# Shaping a minibinder against GldH

The target is the gliding motility lipoprotein GldH from Bacteroidota: MVKMVSQKDDPIADVTNLKTKAIKVNKMCRYTSLAPLLLIIAAAFNLSSCDERPYFEEYLKVDQSGWIADSSARFQVEIEDTSSAYALVFNLRANDNYPYSNLYLFRKILSEESTEYADTAQLFLADAYGRWLGDGIGELKTFQRAYRREPLSFRKKGVYTFEFSQAMRTKALTGVEEVGLTVYKIEDGKDNK

The starting design is a 63-residue minibinder: MSEREKRSRKAMDELAKMGLTDDKEIKKEMLKLMKKHGVLFDGNPEDLSFSLPMIKEHIKEKQ

Modelled complex:
């Protein structure tokens, strides 16, 4: 049960929450045609956004020889609005040949001028019974994990490069089909810088 | 049941027979059993803390 496990595993819960925060097209998706008491019920259903489109979404295919340790997946995202926050979701598509229950990632965020952020993250891909924590029917599973619990803010406009590389203790990590990044824009009030 | 699930269950069942109650020993022995049965996990026993509640539930079920 992926969602029950994710209540204690922040990435899955964070992804669901971040997607909800990024979609703010309430009340404008529909016209209410009802004046009676049912209008309140219809308005409640229309408070949700009708459009869940990401600000950015790309997937990169991993070569069949494996995800090489020195080869990073790179995603270039243009940030035009510094008053907004951005929810980032790392995506992994893996097949049954993926050998580990976990995945270590080196993660970097590069501006045009410098490395703005770098860390190492651990993702859990299977539970203790060996059941995949990803979604999908058949042998291909999609794992979606929030980059961070809180959405990111950027102080400068520009093109940012998001890098991911596998940090497993192996030169070529097998069983990875695709690596992706999804970004949701979360619009707050006026930017304070 | 997938082959990964079969191997993982074998590791869990063997662990339950060892009668361990200490969390550190449980994680240490589980990592060894995972390797024995071909269930790969890269890291130290402490990296199994995410899985520990489920492992302990399995141990209780087998006692």
């Amino acid at each position: 049960m992926v969602k029950m496990v994710s209540q204690k595993d922040d990435p899955i819960a964070d992804v669901t929450n971040l997607k909800t925060k990024a979609i703010k097209v309430n009340k404008m998706c529909r016209y209410t045609s009802l004046a009676p008491l049912l209008l309140i019920i219809a308005a409640a259903f229309n408070l949700s956004s009708c459009d869940e489109r990401p600000y950015f979404e790309e997937y990169l295919k991993v070569d069949q020889s494996g995800w090489i340790a020195d080869s990073s997946a790179r995603f270039q995202v243009e940030i035009e609005d510094t008053s907004s926050a951005y929810a980032l979701v790392f995506n992994l598509r893996a097949n049954d040949n993926y050998p580990y229950s976990n995945l270590y990632l080196f993660r970097k965020i590069l501006s045009e001028e410098s490395t703005e952020y770098a860390d190492t993250a651990q993702l859990f891909l299977a539970d203790a019974y060996g059941r995949w924590l990803g979604d999908g029917i058949g042998e291909l599973k999609t794992f979606q994990r929030a980059y961070r619990r809180e959405p990111l803010s950027f102080r400068k406009k520009g093109v940012y490069t998001f890098e991911f590389s596998q940090a497993m203790r192996t030169k070529a990590l097998t069983g990875v089909e695709e690596v992706g990044l999804t970004v949701y824009k979360i619009e707050d009030g006026k930017d304070n810088k | 049941m997938s082959e990964r699930e079969k191997r993982s269950r074998k590791a869990m069942d063997e662990l339950a027979k060892m009668g361990l109650t200490d969390d550190k020993e449980i994680k240490k022995e589980m990592l060894k059993l995972m390797k024995k049965h071909g269930v790969l996990f890269d890291g130290n026993p402490e990296d199994l803390s995410f899985s520990l509640p489920m492992i302990k539930e399995h141990i209780k079920e087998k006692q």

The site on GldH combines strand residues, including Asn102, Tyr104 and Phe124, with loop stretches at Tyr98 to Ser101, Ala126 to Leu133, and Met168 to Arg169. The binder faces it with helix 1, helix 3 and a loop.

All structures and binding outcomes here are computed, not measured. Each round makes one or two swaps in the parent sequence, the best design up to that point, and is compared with it.

## The helices around target Tyr129

What happens when binder Glu61, in helix 3, changes to Arg? Predicted binding stays about the same, and the parent sequence is kept. Either side chain only grazes target Tyr129, which may be why reversing the charge matters so little.

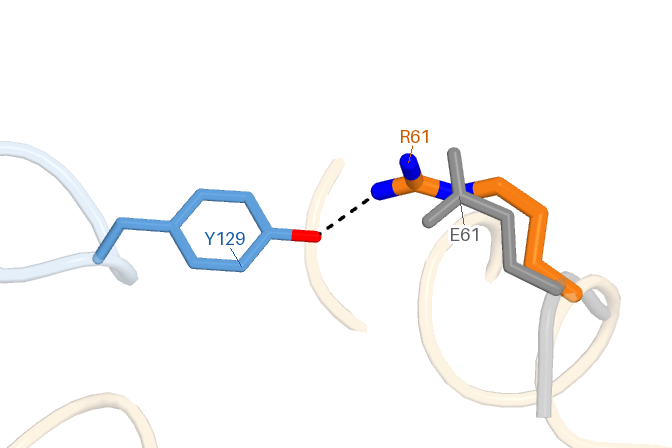
Glu61 to Arg near target Tyr129, with the old side chain gray, the new one orange and the target blue. Dashes in these pictures mark polar contacts in a single prediction; the text follows the consensus of the predictions, so the two can differ.

How does His58 to Val, also in helix 3, fare? The variant is predicted to bind far more weakly and is dropped. His58 rests against target Tyr129 and hydrogen bonds to it, whereas the valine design cannot be placed reliably. A short, branched, nonpolar side chain may suit this helical position poorly.

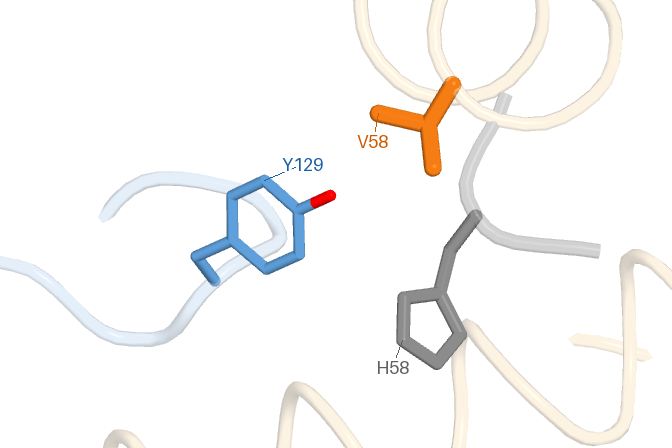
His58 to Val, shown with target Tyr129.

What does Met12 to Trp do in helix 1? The modelled interface deteriorates sharply, so methionine stays. Met12 lies against target Ala128 and Tyr129, and with tryptophan no dependable arrangement emerges. The rigid double ring is plausibly too bulky for a space that a flexible chain can follow.

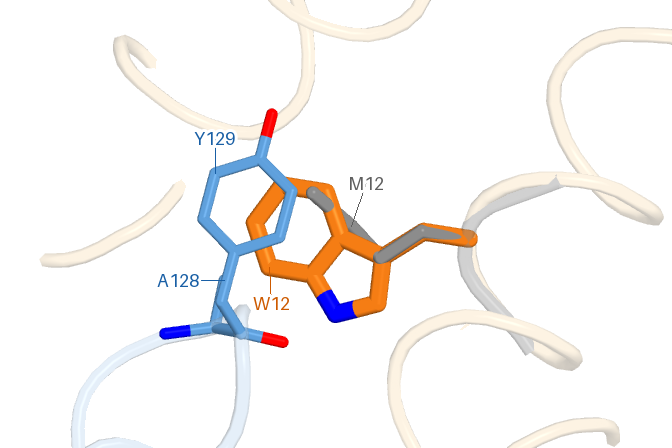
Met12 to Trp, overlaid on the parent's pose, with target Ala128 and Tyr129.

What follows from pairing Arg9 to Phe in helix 1 with Asp47 to Lys in helix 3? Much weaker binding is predicted, and neither swap is kept. In the parent sequence, Arg9 leans on target Tyr129 and Asp47 hydrogen bonds to target Tyr104. The variant's placement is uncertain, and either the lost charge, the reversed charge or the new shapes could be responsible.

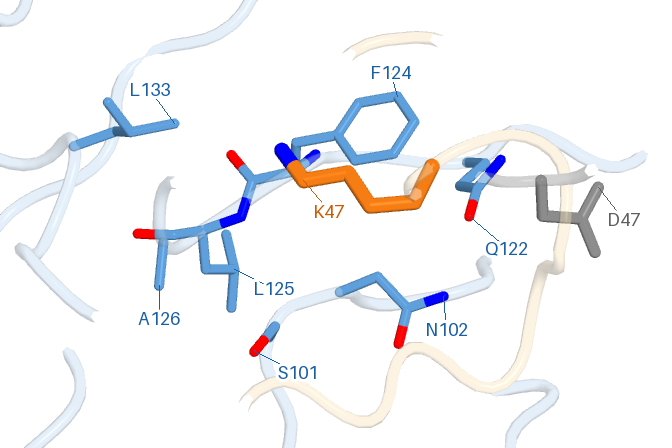
Asp47 to Lys, overlaid on the parent's pose, with target residues including Asn102, Gln122 and Phe124.

How about Met12 to Ile in helix 1 together with Leu40 to Phe in the loop? This pair is predicted to bind more weakly and is set aside. The binder's new isoleucine still meets target Tyr129 but loses Ala128. Phe40 preserves leucine's contacts with target Pro99 and Tyr100, along with the backbone hydrogen bond to target Ser101. The lost packing is a possible cause, although the round does not separate the swaps.

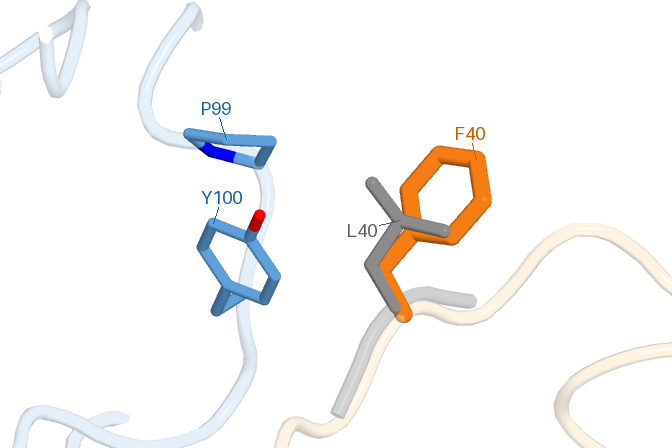
Leu40 to Phe beside target Pro99 and Tyr100.

## Along the target loop from Ala126 to Trp132

Does Ser8 to Ala, in helix 1, change anything? The modelled interface holds about level, and the parent sequence stands. Both small residues sit against target Tyr129, suggesting that the serine hydroxyl contributes little.

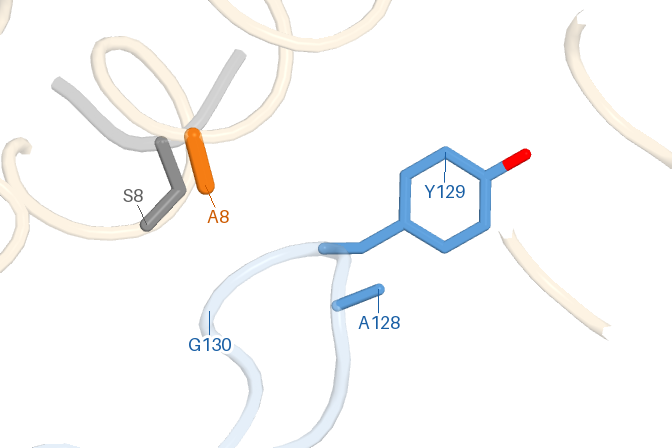
Ser8 to Ala with target Ala128, Tyr129 and Gly130.

What is the effect of Arg4 to Ser, near the start of helix 1? The design is predicted to bind much more weakly, so arginine remains. Arg4 hydrogen bonds to the backbone of target Tyr98 while lying along target Gly130 and Trp132. Serine offers only a hydrogen bond to the Gly130 backbone, and binder Glu5 loses its own contact with that glycine. Arginine's length appears to let it bridge two target loops.

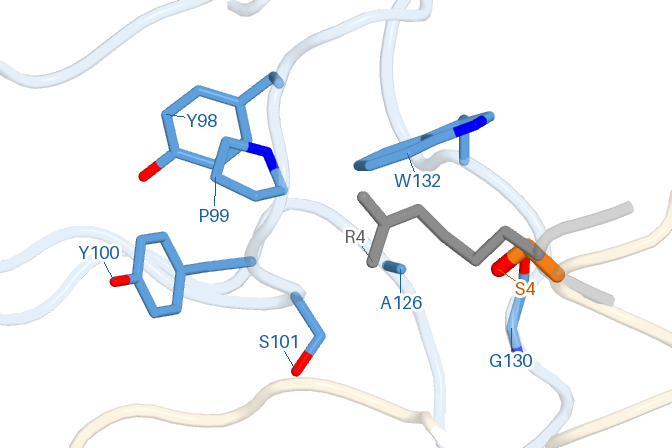
Arg4 to Ser among target residues including Tyr98, Gly130 and Trp132.

Back in helix 3, what comes of His58 to Lys? Predicted binding is essentially unchanged, and the swap is not adopted. Lysine gives up histidine's hydrogen bond and scarcely reaches target Tyr129. That bond therefore seems dispensable, and valine's penalty more likely reflects its branching or lack of polarity.

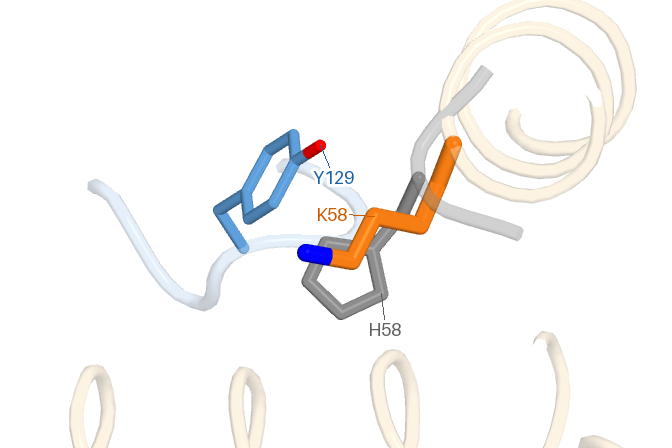
His58 to Lys next to target Tyr129.

What if Arg4 to Lys in helix 1 accompanies Met54 to Phe in helix 3? The modelled interface deteriorates greatly, and both swaps are discarded. The parent sequence has the Arg4 bridge and lays Met54 across target Asp127, Ala128 and Tyr129, while the variant finds no trustworthy position. Lysine keeps the charge without arginine's flat hydrogen-bonding head, and phenylalanine is stiffer than methionine. Either difference could matter.

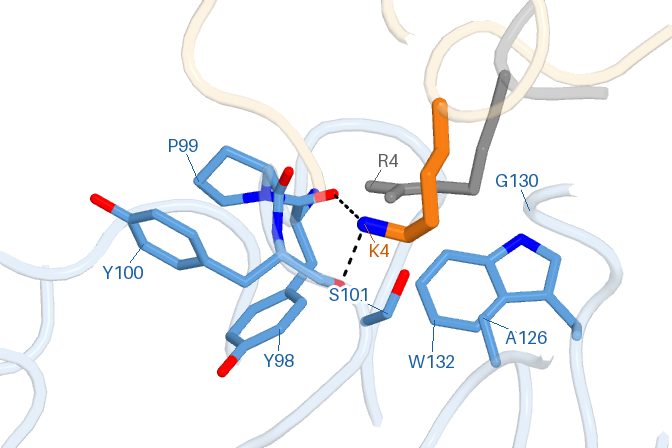
Arg4 to Lys with target residues including Tyr98, Tyr100, Gly130 and Trp132.

How do Asp47 to Ser and Met54 to Gln, both in helix 3, perform together? The design is predicted to bind more tightly and becomes the parent sequence. Ser47 retains the hydrogen bond to target Tyr104. Gln54 covers the same target residues as methionine and adds hydrogen bonds to Asp127 and the backbone of Ala128. An amide of similar length plausibly suits this loop's polar groups, though removing the charge at binder position 47 may also help.

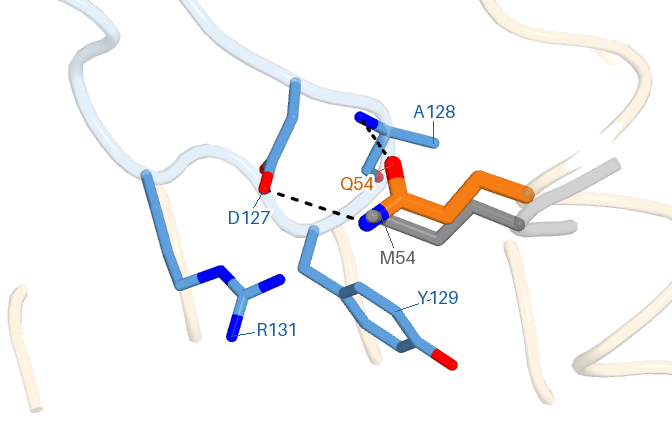
Met54 to Gln with target Asp127, Ala128, Tyr129 and Arg131.

What does Gln54 to Tyr then do? Predicted binding becomes far weaker, and glutamine stays. The packing and hydrogen bonds at target Asp127 and Ala128 give way to a complex too uncertain to interpret. An aromatic ring may fit badly here, which would also agree with the round containing Phe54.

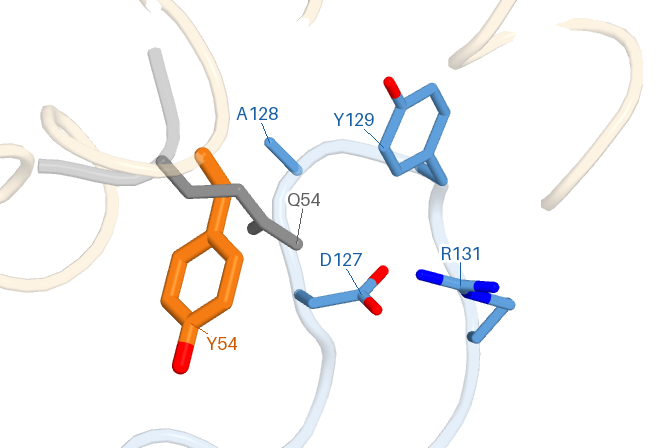
Gln54 to Tyr beside target Asp127, Ala128, Tyr129 and Arg131.

## The target strands and their neighboring loops

In the binder's loop, what results from Asp42 to Gln? The modelled interface improves, and the swap is carried forward. Asp42 contacts target Tyr100, Met168 and Arg169, forming a salt bridge with that arginine and a hydrogen bond to its backbone. Gln42 gives up those bonds and trades Tyr100 for target Tyr104, while its backbone still bonds to target Asn102. The altered packing may outweigh the lost salt bridge, but the contacts do not fully explain the gain.

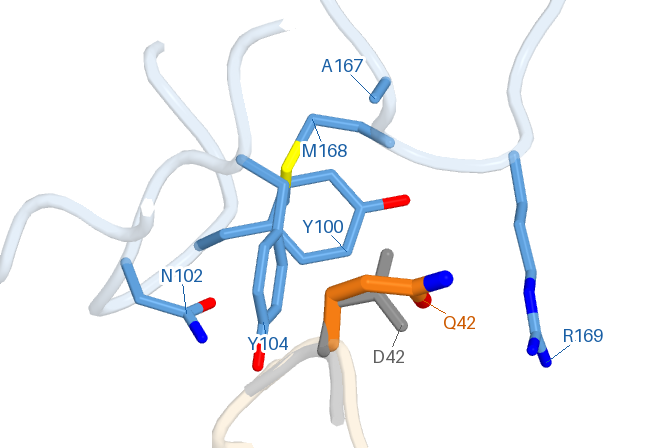
Asp42 to Gln among target residues including Tyr100, Asn102, Tyr104, Met168 and Arg169.

How does helix 1 respond to Ser8 to Ile? This variant is predicted to bind far more weakly and is rejected. Ile8 still touches target Tyr129, but its neighbors shift. Binder Arg4 exchanges its bond to target Tyr98 for one to Ser101, binder Glu5 moves from target Gly130 to Tyr129, and binder Arg9 approaches the like charge of target Arg131. Since alanine is tolerated, the likely trouble is extra bulk displacing the helix.

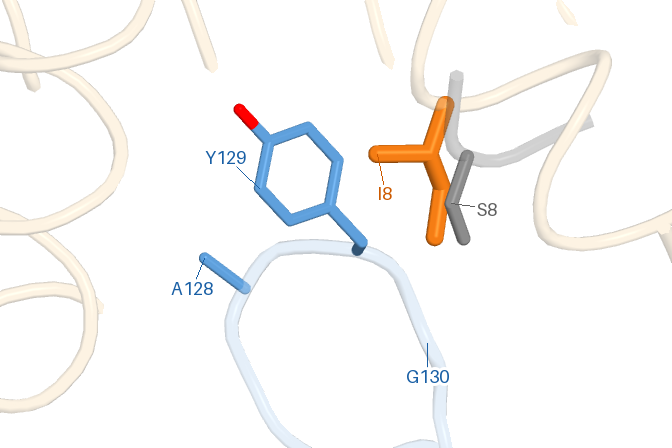
Ser8 to Ile with target Ala128, Tyr129 and Gly130.

What about Ser51 to Tyr in helix 3? Tighter binding is predicted, and tyrosine joins the parent sequence. Serine only brushes target Ala128. Tyrosine spreads over target Phe124, Ala126, Asp127 and Ala128, and hydrogen bonds to the backbones of Ala126 and Asp127. It appears to fill unused space, offering a ring for packing and a hydroxyl for polar partners.

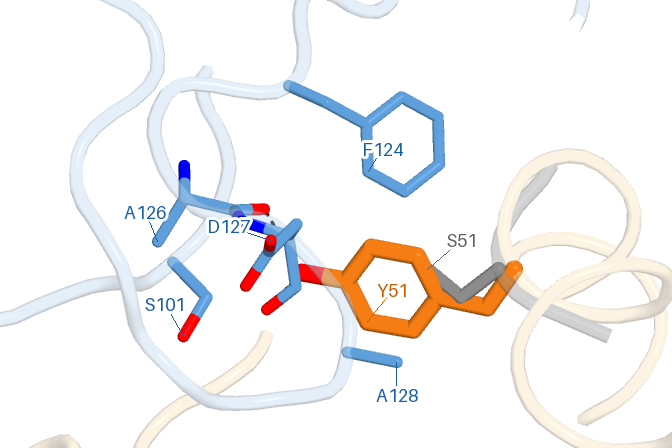
Ser51 to Tyr with target Ser101, Phe124, Ala126, Asp127 and Ala128.

Where does Glu5 to Lys in helix 1, combined with Ser47 to Tyr in helix 3, lead? The modelled interface deteriorates markedly, so neither swap is retained. Lys5 touches target Gly130 and Arg131 as glutamate does, but puts a positive charge beside that arginine. Tyr47 loses serine's hydrogen bonds to target Tyr104 and Gln122, instead resting on target Tyr104 and Gln7 and bonding to the latter. Binder Gln42 gains a backbone bond to target Tyr104, and binder Phe50 reaches target Leu133. Charge repulsion, the lost bonds or both may outweigh these additions.

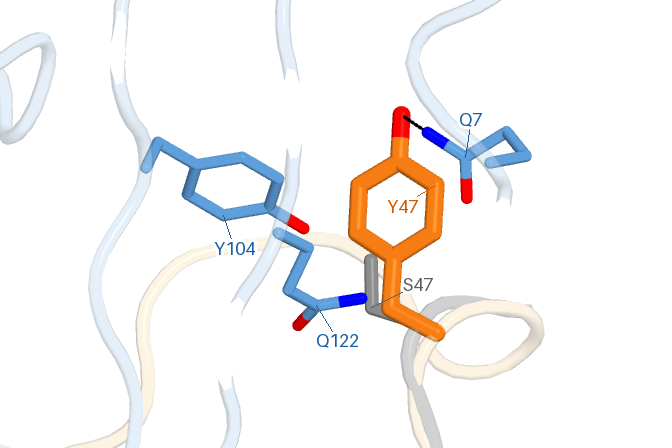
Ser47 to Tyr with target Gln7, Tyr104 and Gln122.

## The whole interface

The best design carries Asp42 to Gln, Asp47 to Ser, Ser51 to Tyr and Met54 to Gln, and is predicted to bind far more tightly than the starting design.

Its sequence is: MSEREKRSRKAMDELAKMGLTDDKEIKKEMLKLMKKHGVLFQGNPESLSFYLPQIKEHIKEKQ

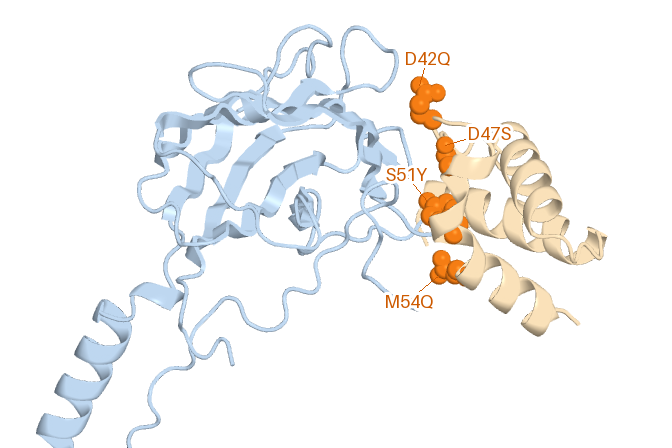
The final complex, with GldH pale blue, the binder pale orange and the side chains that differ from the start as orange spheres.

On binder helix 1, the predictions favor arginine at position 4, reaching the backbones of target Tyr98 and Tyr100 while lying against Gly130 and Trp132. Beside target Tyr129, they favor a small residue, serine or alanine, at binder position 8 and flexible methionine at 12. In the binder's loop, Leu40 and Phe41 supply packing, and glutamine is preferred to aspartate at 42, even next to target Arg169.

On helix 3, Phe50 meets target Ile12 and Phe124. Around it, the predictions favor tyrosine at binder position 51 and the combination of serine at 47 with glutamine at 54, all of which hydrogen bond to the target. Position 58 accepts histidine or lysine.

The models argue against shortening Arg4 to serine, and against isoleucine at 8, tryptophan at 12, an aromatic ring at 54 or valine at 58. Lysine at 5 and lysine or tyrosine at 47 are also suspect, though seen only in paired swaps. Overall, the predictions favor side chains that both pack and hydrogen bond along target Ala126 to Tyr129, with added bulk only where there is room for it.